# Tuning a minibinder against a helix-turn-helix protein

The target is a helix-turn-helix (HTH) domain-containing protein from Lactobacillus intestinalis, possibly just one domain of it.

Target sequence: MTSVQLTLNINGVLFPNQRVKLSEFEAKVYKLIPVGKENAVSVAHLAQMLNVSTRLIVSTINKLRRKSYDIGSGRDVGCYRFKDPQEYLEYMNRVAKENREREKVYQAMKRTPMAQKVTIVTNNPKENKHEEISN

The starting design, a 70-residue minibinder: SLSELTRSVLRGMTNSDPQEYVEYLEAKAAALAEAGSEEDREAAAELRDIARDIQRLGPEEAREYIEDIQ

Co-folded model of the target and the binder:
């Protein structure tokens, strides 16, 4: 089992003016996402509060994460901002586990009968990514 | 998940000035709603939702969103 090893810089916590700027709408969404997993709100609720589609809310949360804003979520949990490092690590450990499972499926798919028709390829010990297999 | 009819309409205009795109989407939604099939009405509603989303965004983010949904 691989643990997620993240270095937390408590003394280097970024202040808002040191982060990637948010658009007006991104800031509205971020402000409505509560602190703490126990207070999580659904994408549907956010969409209702802002009178937009759930599609736009999901897209915006994705952009916030790409800008390194603290947003956790989970199936049946909703969205929340991490209240402490423990919530962050819990989220990151779950994501790491999901990524490992996705990698297992990807590697298995490289060994299907159809994969043999695309290339005569077995495992390549030098590289995890293959140019001959599209993702 | 958007219907295939909706996706076809979204790809029908490639010049992504947000105001022109909203007008395009609203015109297509109105035409579909008038046509009257259940599939057409569903697509019309999806297109109106997307037009509303675009109008809630600033110009630069609206352009990004339009590219993302096509």
């Amino acid at each position: 089992m691989t643990s997620v090893q993240l270095t937390l810089n408590i003394n280097g916590v970024l202040f808002p003016n040191q982060r990637v700027k948010l658009s007006e709408f991104e800031a509205k969404v971020y402000k409505l996402i509560p602190v703490g997993k126990e207070n999580a709100v659904s994408v549907a609720h956010l969409a209702q509060m802002l009178n937009v589609s759930t599609r736009l809310i999901v897209s915006t949360i994705n952009k916030l994460r790409r800008k390194s804003y603290d947003i956790g979520s989970g199936r049946d949990v909703g969205c929340y901002r991490f209240k402490d490092p423990q919530e962050y690590l819990e989220y990151m450990n779950r994501v790491a586990k999901e990524n490992r499972e996705r990698e297992k499926v990807y590697q298995a798919m490289k060994r299907t009968p159809m994969a043999q028709k695309v290339t005569i390829v077995t495992n390549n010990p030098k590289e995890n990514k293959h140019e001959e297999i599209s993702n | 998940s958007l219907s295939e009819l909706t996706r076809s309409v979204l790809r029908g205009m490639t010049n992504s000035d947000p105001q022109e795109y909203v007008e395009y989407l609203e015109a297509k939604a109105a035409a579909l709603a008038e046509a009257g099939s259940e599939e057409d009405r569903e697509a019309a509603a999806e297109l109106r939702d997307i037009a509303r989303d675009i109008q809630r965004l600033g110009p630069e983010e609206a352009r990004e969103y339009i590219e993302d949904i096509q």

The site spans target S23 to F25, the stretch from L50 to L56, and K63, mixing helix and loop. All structures and outcomes here are computed, with nothing measured in a lab. Each trial mutates the current lead, initially the starting design.

## Trial 1: L57Y

Binder L57, in a loop, packs against target F25 and L56. What happens when it becomes tyrosine?

Predicted binding is far weaker, and no reliable complex emerges. The larger ring and its hydroxyl may not fit this hydrophobic patch.

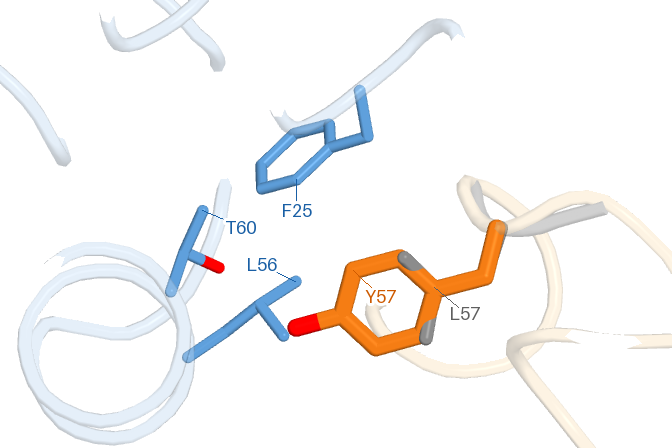
L57Y overlaid on the earlier pose near target F25, L56 and T60, with the old side chain gray, the new one orange and target residues blue. Dashes in these pictures mark polar contacts in a single prediction; the description keeps to bonds found in a majority of the models.

## Trial 2: L57D

How does aspartate fare in place of the same leucine, against target F25 and L56?

It underperforms badly in silico, again without a dependable pose. Burying a charge against nonpolar side chains is probably costly.

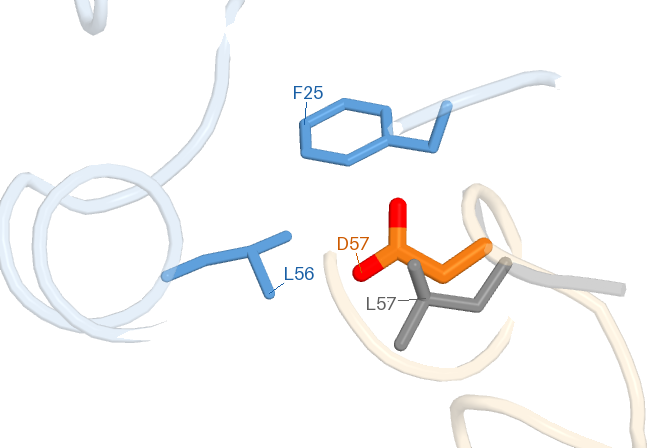
L57D overlaid on the earlier pose, beside target F25 and L56.

## Trial 3: R56M and E61Q

Binder R56, in helix 3, rests on target V52. Binder E61, in helix 4, hydrogen-bonds to target S23 and lies near the like-charged E26. What follows from neutralizing both?

Predicted binding falls sharply, and the binder cannot be placed reliably. Glutamine may be a poorer partner for the serine, but either mutation could be responsible.

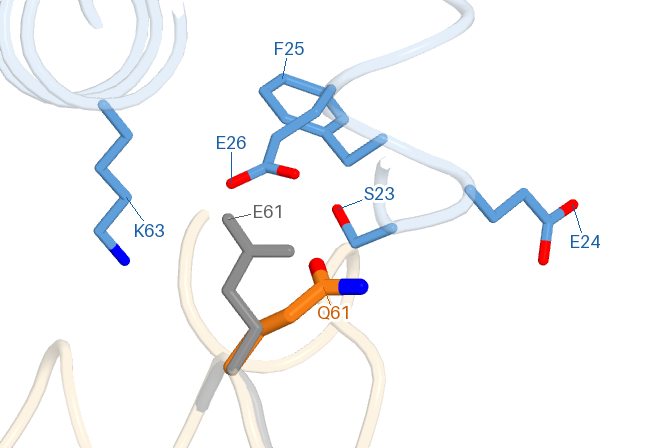
E61Q overlaid on the earlier pose, near target S23 to E26 and K63.

## Trial 4: S1Y

The binder's first residue only grazes target R55. Does a tyrosine there matter?

Predicted binding is essentially unchanged. Y1 makes no lasting target contact, perhaps because the chain end is mobile. The starting design remains the current lead.

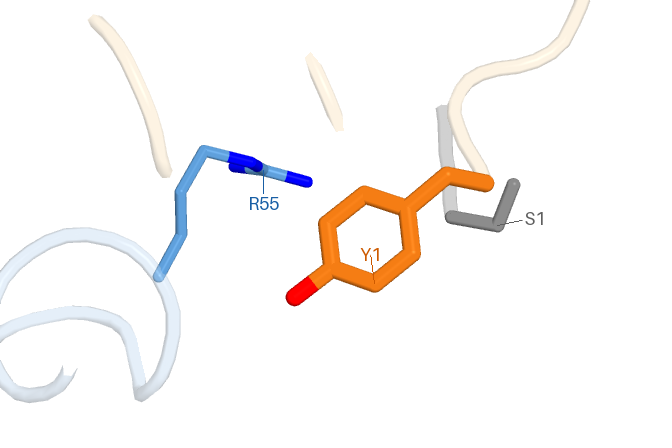
S1Y with target R55.

## Trial 5: A27R and R56N

Binder A27, in helix 2, has no steady target contact, while binder R56 rests on target V52. How does this pair of mutations do?

It outperforms in silico and becomes the current lead. Binder N56 keeps the V52 contact and hydrogen-bonds to the backbone of target N51. Binder E61 gains a hydrogen bond to the target F25 backbone and is no longer close to E26. Since R27 makes no steady contact, the short amide is the likelier cause, though neither mutation is tested alone.

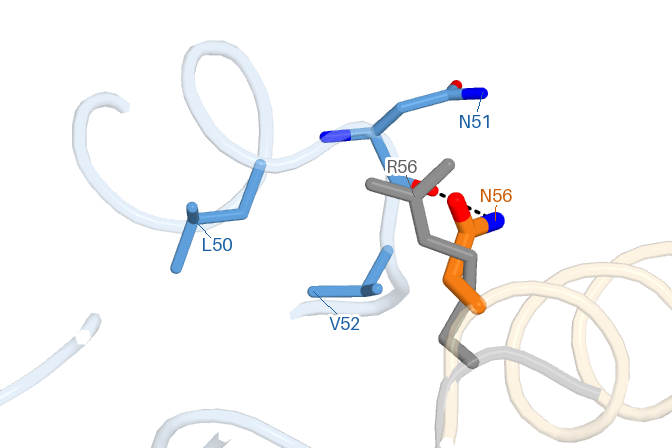
R56N with target L50, N51 and V52.

## Trial 6: E61D

Binder E61 now packs against target S23 and F25, hydrogen-bonding to the serine and to the F25 backbone. What does shortening it by one carbon do?

Predicted binding is stronger, and E61D joins the current lead. D61 keeps both hydrogen bonds and the F25 packing, although it sits near the like-charged target E24 and binder N56 loses its packing on target V52. The contacts do not explain the gain, but a less flexible side chain may hold the same bonds more cheaply.

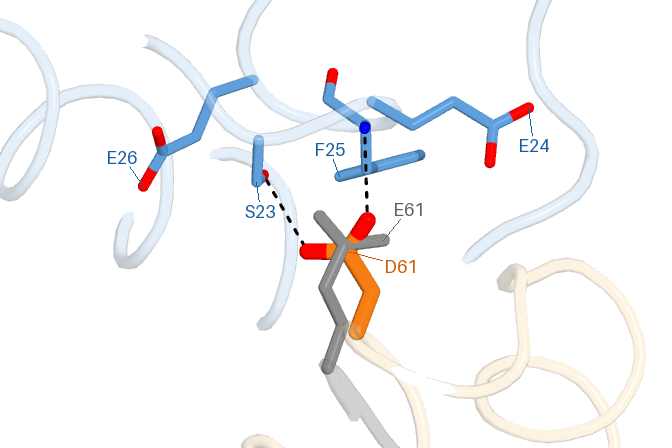
E61D with target S23, E24, F25 and E26.

## Trial 7: L2Q and D53V

Binder L2 leans on target R55. Binder D53, in helix 3, hydrogen-bonds to the side chain and backbone of target S53 and packs against V52, S53 and L56. What do glutamine and valine do here?

The variant underperforms by a wide margin in silico, with no trustworthy pose. Valine's side chain cannot form those hydrogen bonds, a plausible cause, although L2Q may contribute.

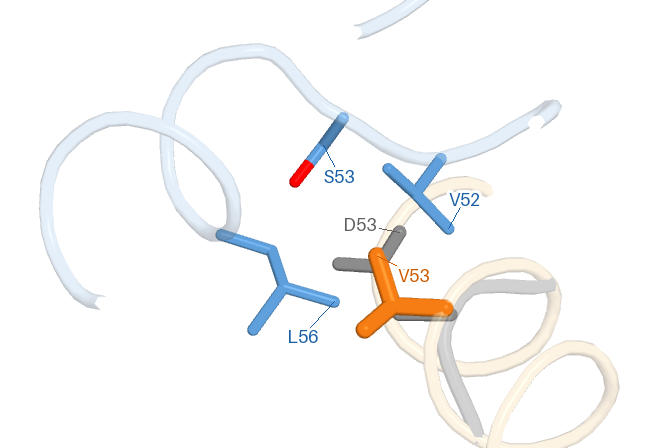
D53V overlaid on the earlier pose, beside target V52, S53 and L56.

## Trial 8: A35E

Binder A35, in helix 2, makes no steady contact with the target. Does a negative charge there register?

The two designs are about level in silico, so the current lead stays. E35 also lies away from the target, which probably explains the tolerance.

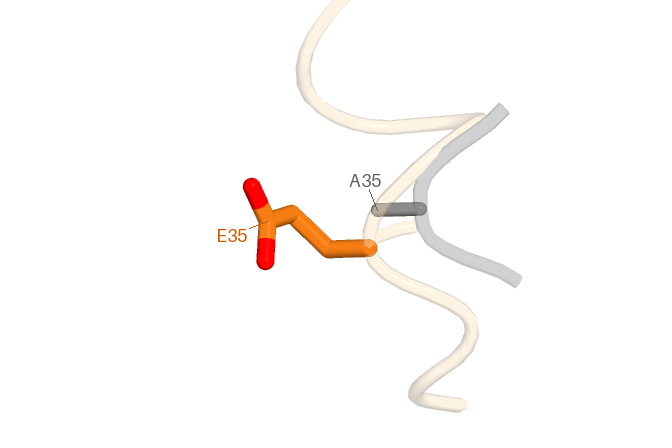
A35E, with no target residue close enough to draw.

## Trial 9: R52S and N56L

In helix 3, binder R52 brushes target N51, and binder N56 hydrogen-bonds to that residue's backbone. How do serine and leucine compare?

Predicted binding is much weaker. The pose shifts, binder S52 has no steady contact, binder L56 only skims target N51 and V52, and binder D61 stops packing on target F25. Losing the backbone hydrogen bond may loosen the binder, but the two mutations cannot be separated.

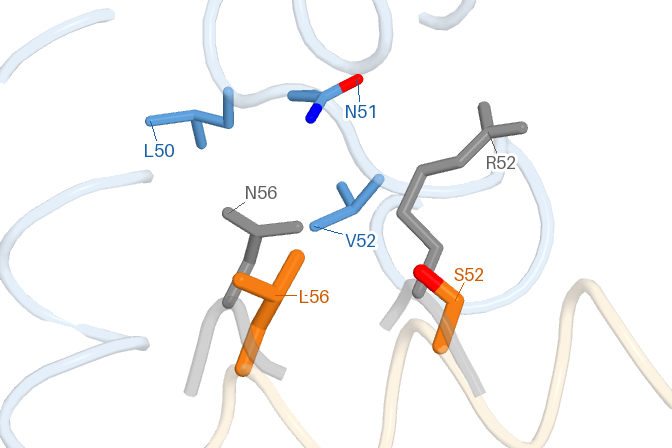
N56L and R52S with target L50, N51 and V52.

## Trial 10: E64Q

Binder E64, in helix 4, forms a salt bridge with target K63. What is the effect of removing its charge?

Predicted binding hardly moves, and the current lead is kept. Q64 only brushes K63, so this bridge appears dispensable, perhaps because binder D68 also pairs with that lysine.

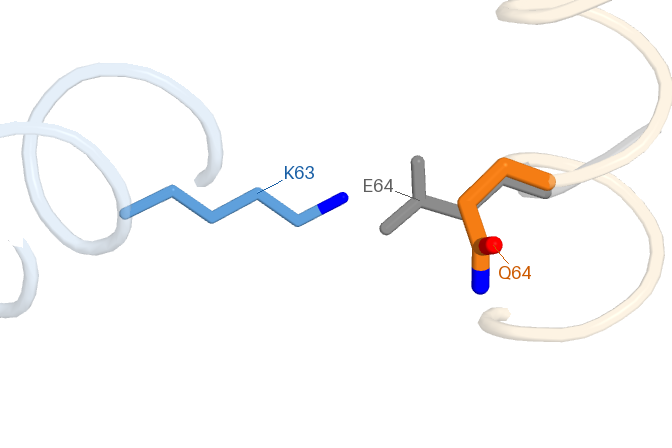
E64Q with target K63.

## Trial 11: E64W

What if tryptophan replaces the same glutamate opposite target K63?

This variant underperforms in silico. W64 packs against target S59 and K63, and binder D61 is no longer near target E24, but binder D68 loses its own salt bridge to K63. Since glutamine is tolerated, the likely problem is bulk that disrupts the remaining charge pair.

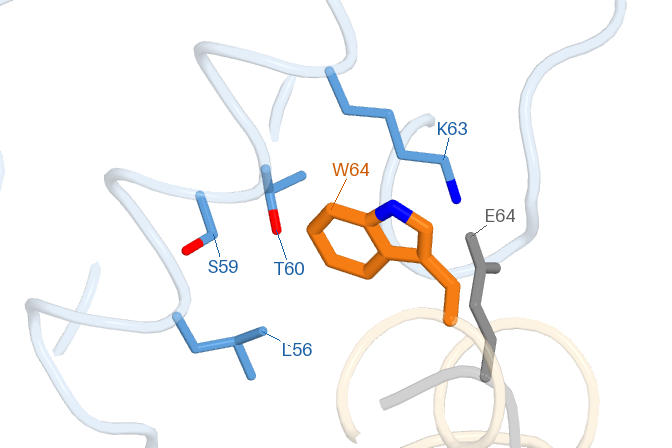
E64W with target L56, S59, T60 and K63.

## Trial 12: D61K

Binder D61 hydrogen-bonds to target S23 and the F25 backbone, close to the acidic E24. What does reversing its charge do?

Predicted binding drops steeply, leaving no reliable complex. Lysine could complement E24, but its side chain cannot accept hydrogen bonds, which seems to matter more here.

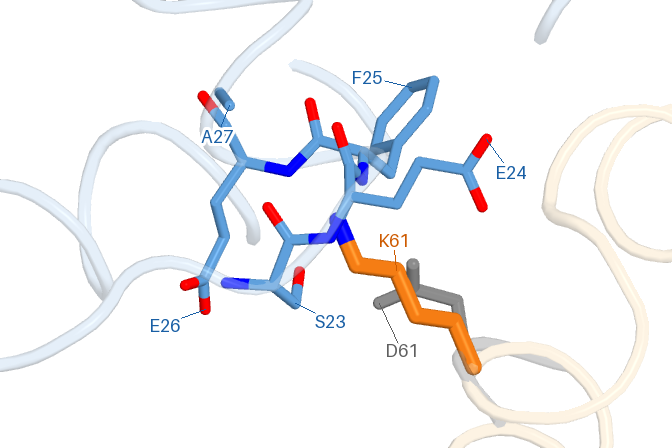
D61K overlaid on the earlier pose, near target S23 to A27.

## Trial 13: L57Y

Binder L57 still packs against target F25 and L56. How does tyrosine fare now that the current lead carries A27R, R56N and E61D?

Once more it underperforms heavily in silico, with no credible pose. The patch seems to favor leucine's size and nonpolar character in both backgrounds.

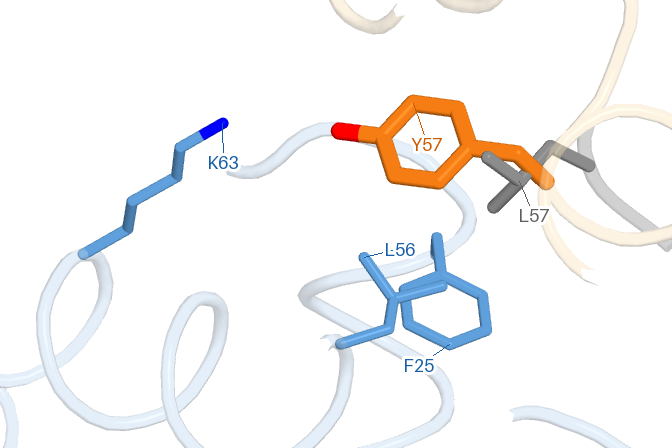
L57Y with target F25, L56 and K63.

## Trial 14: S1Y and D53H

Binder S1 grazes target R55, and binder D53 hydrogen-bonds to target S53. What comes of placing rings at both positions?

Predicted binding is far weaker, and no pose is dependable. S1Y alone was neutral in the starting design, so suspicion falls on histidine, which may be too bulky to reproduce aspartate's bonds.

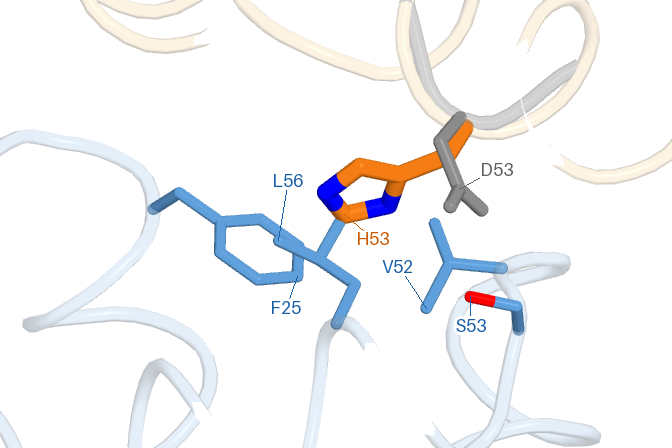
D53H overlaid on the earlier pose, near target F25, V52, S53 and L56.

## Trial 15: G58L

Binder G58, in the loop before helix 4, lightly touches target E24. What does adding a leucine side chain do?

The design falls far behind in silico and has no convincing pose. Leucine may crowd the target, or the loop may need a backbone shape that only glycine adopts easily.

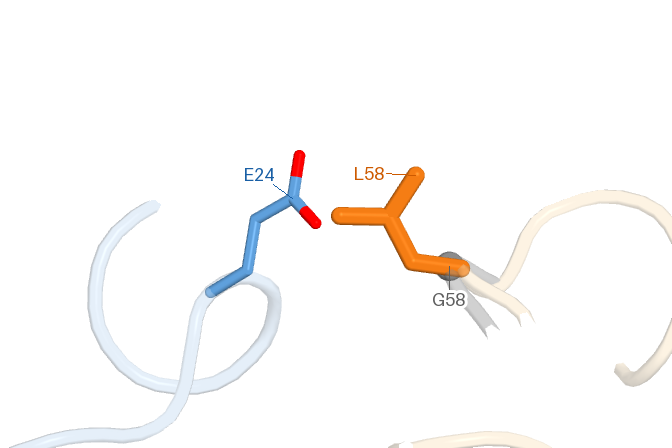
G58L overlaid on the earlier pose, beside target E24.

## Trial 16: D49N and D53N

Binder D49, in helix 3, has no steady target contact, whereas binder D53 hydrogen-bonds to target S53. How do their neutral amide counterparts perform?

Predicted binding is much weaker. Binder N53 retains the hydrogen bonds and N49 brushes target S53, but binder D61 loses its packing on target F25 and binder E64 its bridge to K63. Negative charge may matter here beyond hydrogen bonding, though neither mutation is isolated.

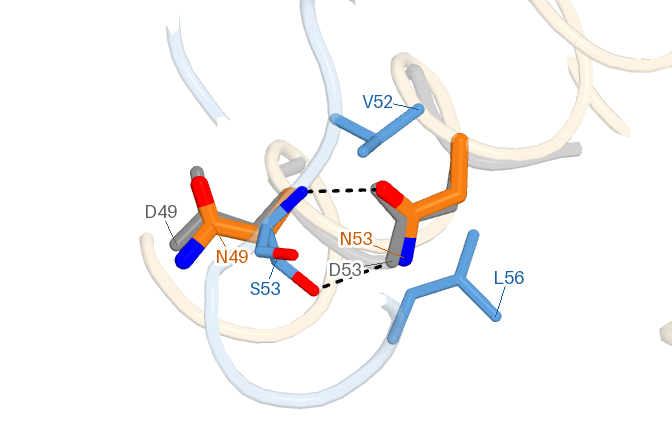
D53N and D49N with target V52, S53 and L56.

## Trial 17: R52M and N56F

Binder R52 brushes target N51, whose backbone hydrogen-bonds to binder N56. What happens with methionine and phenylalanine in their places?

The pair underperforms severely in silico, yielding no reliable complex. Every variant with a hydrophobic residue at binder position 56 fares poorly, suggesting a polar preference, but each also carries a second mutation.

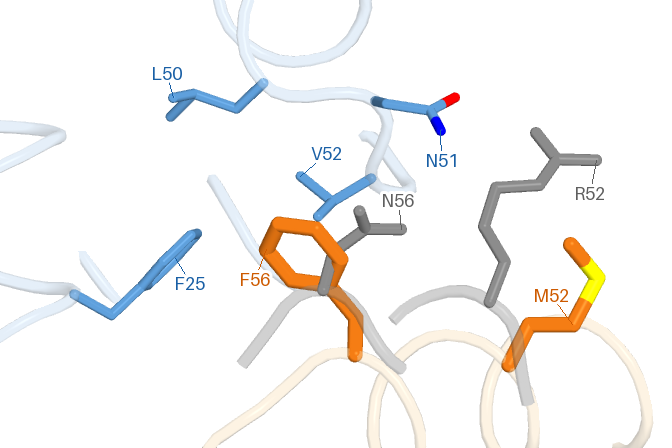
N56F and R52M with target F25, L50, N51 and V52.

## Trial 18: L25A

Binder L25, in helix 2, has no steady target contact. Does trimming it to alanine make a difference?

Predicted binding is stronger, making this the current lead. A25 makes no steady contact either, but binder D49 now packs against target S53. A subtle repacking of the binder's helices is possible, though the contacts do not establish the cause.

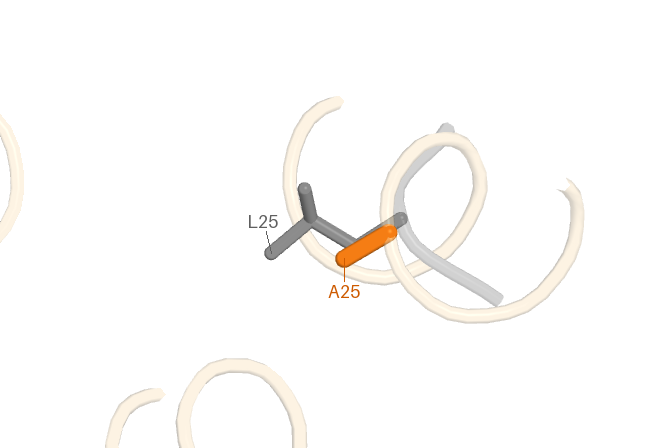
L25A, with no target residue close enough to draw.

## What this target wants

The best design carries L25A, A27R, R56N and E61D. It far outperforms the starting design in silico, with a confidently predicted interface.

Final sequence: SLSELTRSVLRGMTNSDPQEYVEYAERKAAALAEAGSEEDREAAAELRDIARDIQNLGPEDAREYIEDIQ

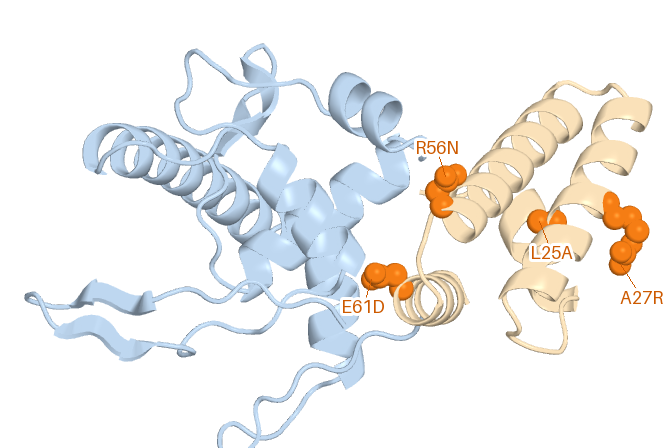
The final complex, with the target pale blue, the binder pale orange and side chains that differ from the start as orange spheres.

The predictions favor a hydrophobic center: leucine at binder position 57 against target F25 and L56, with binder Y65 also resting on that target leucine. Around it they favor short hydrogen-bonding side chains: binder D53 at target S53, binder N56 at the target N51 backbone, and binder D61 at target S23 and the F25 backbone. Only for position 61 does that evidence come from single mutations. They also favor glycine at binder position 58 and an acidic partner for target K63, although position 64 tolerates glutamine.

The computed results argue against tyrosine or aspartate at binder position 57, leucine at 58, lysine at 61 and tryptophan at 64. Less certainly, they discourage replacing D53, neutralizing it together with D49, or making position 56 hydrophobic. Positions 1 and 35 tolerate the single changes tried, while L25A shows that a residue outside the interface can still influence predicted binding.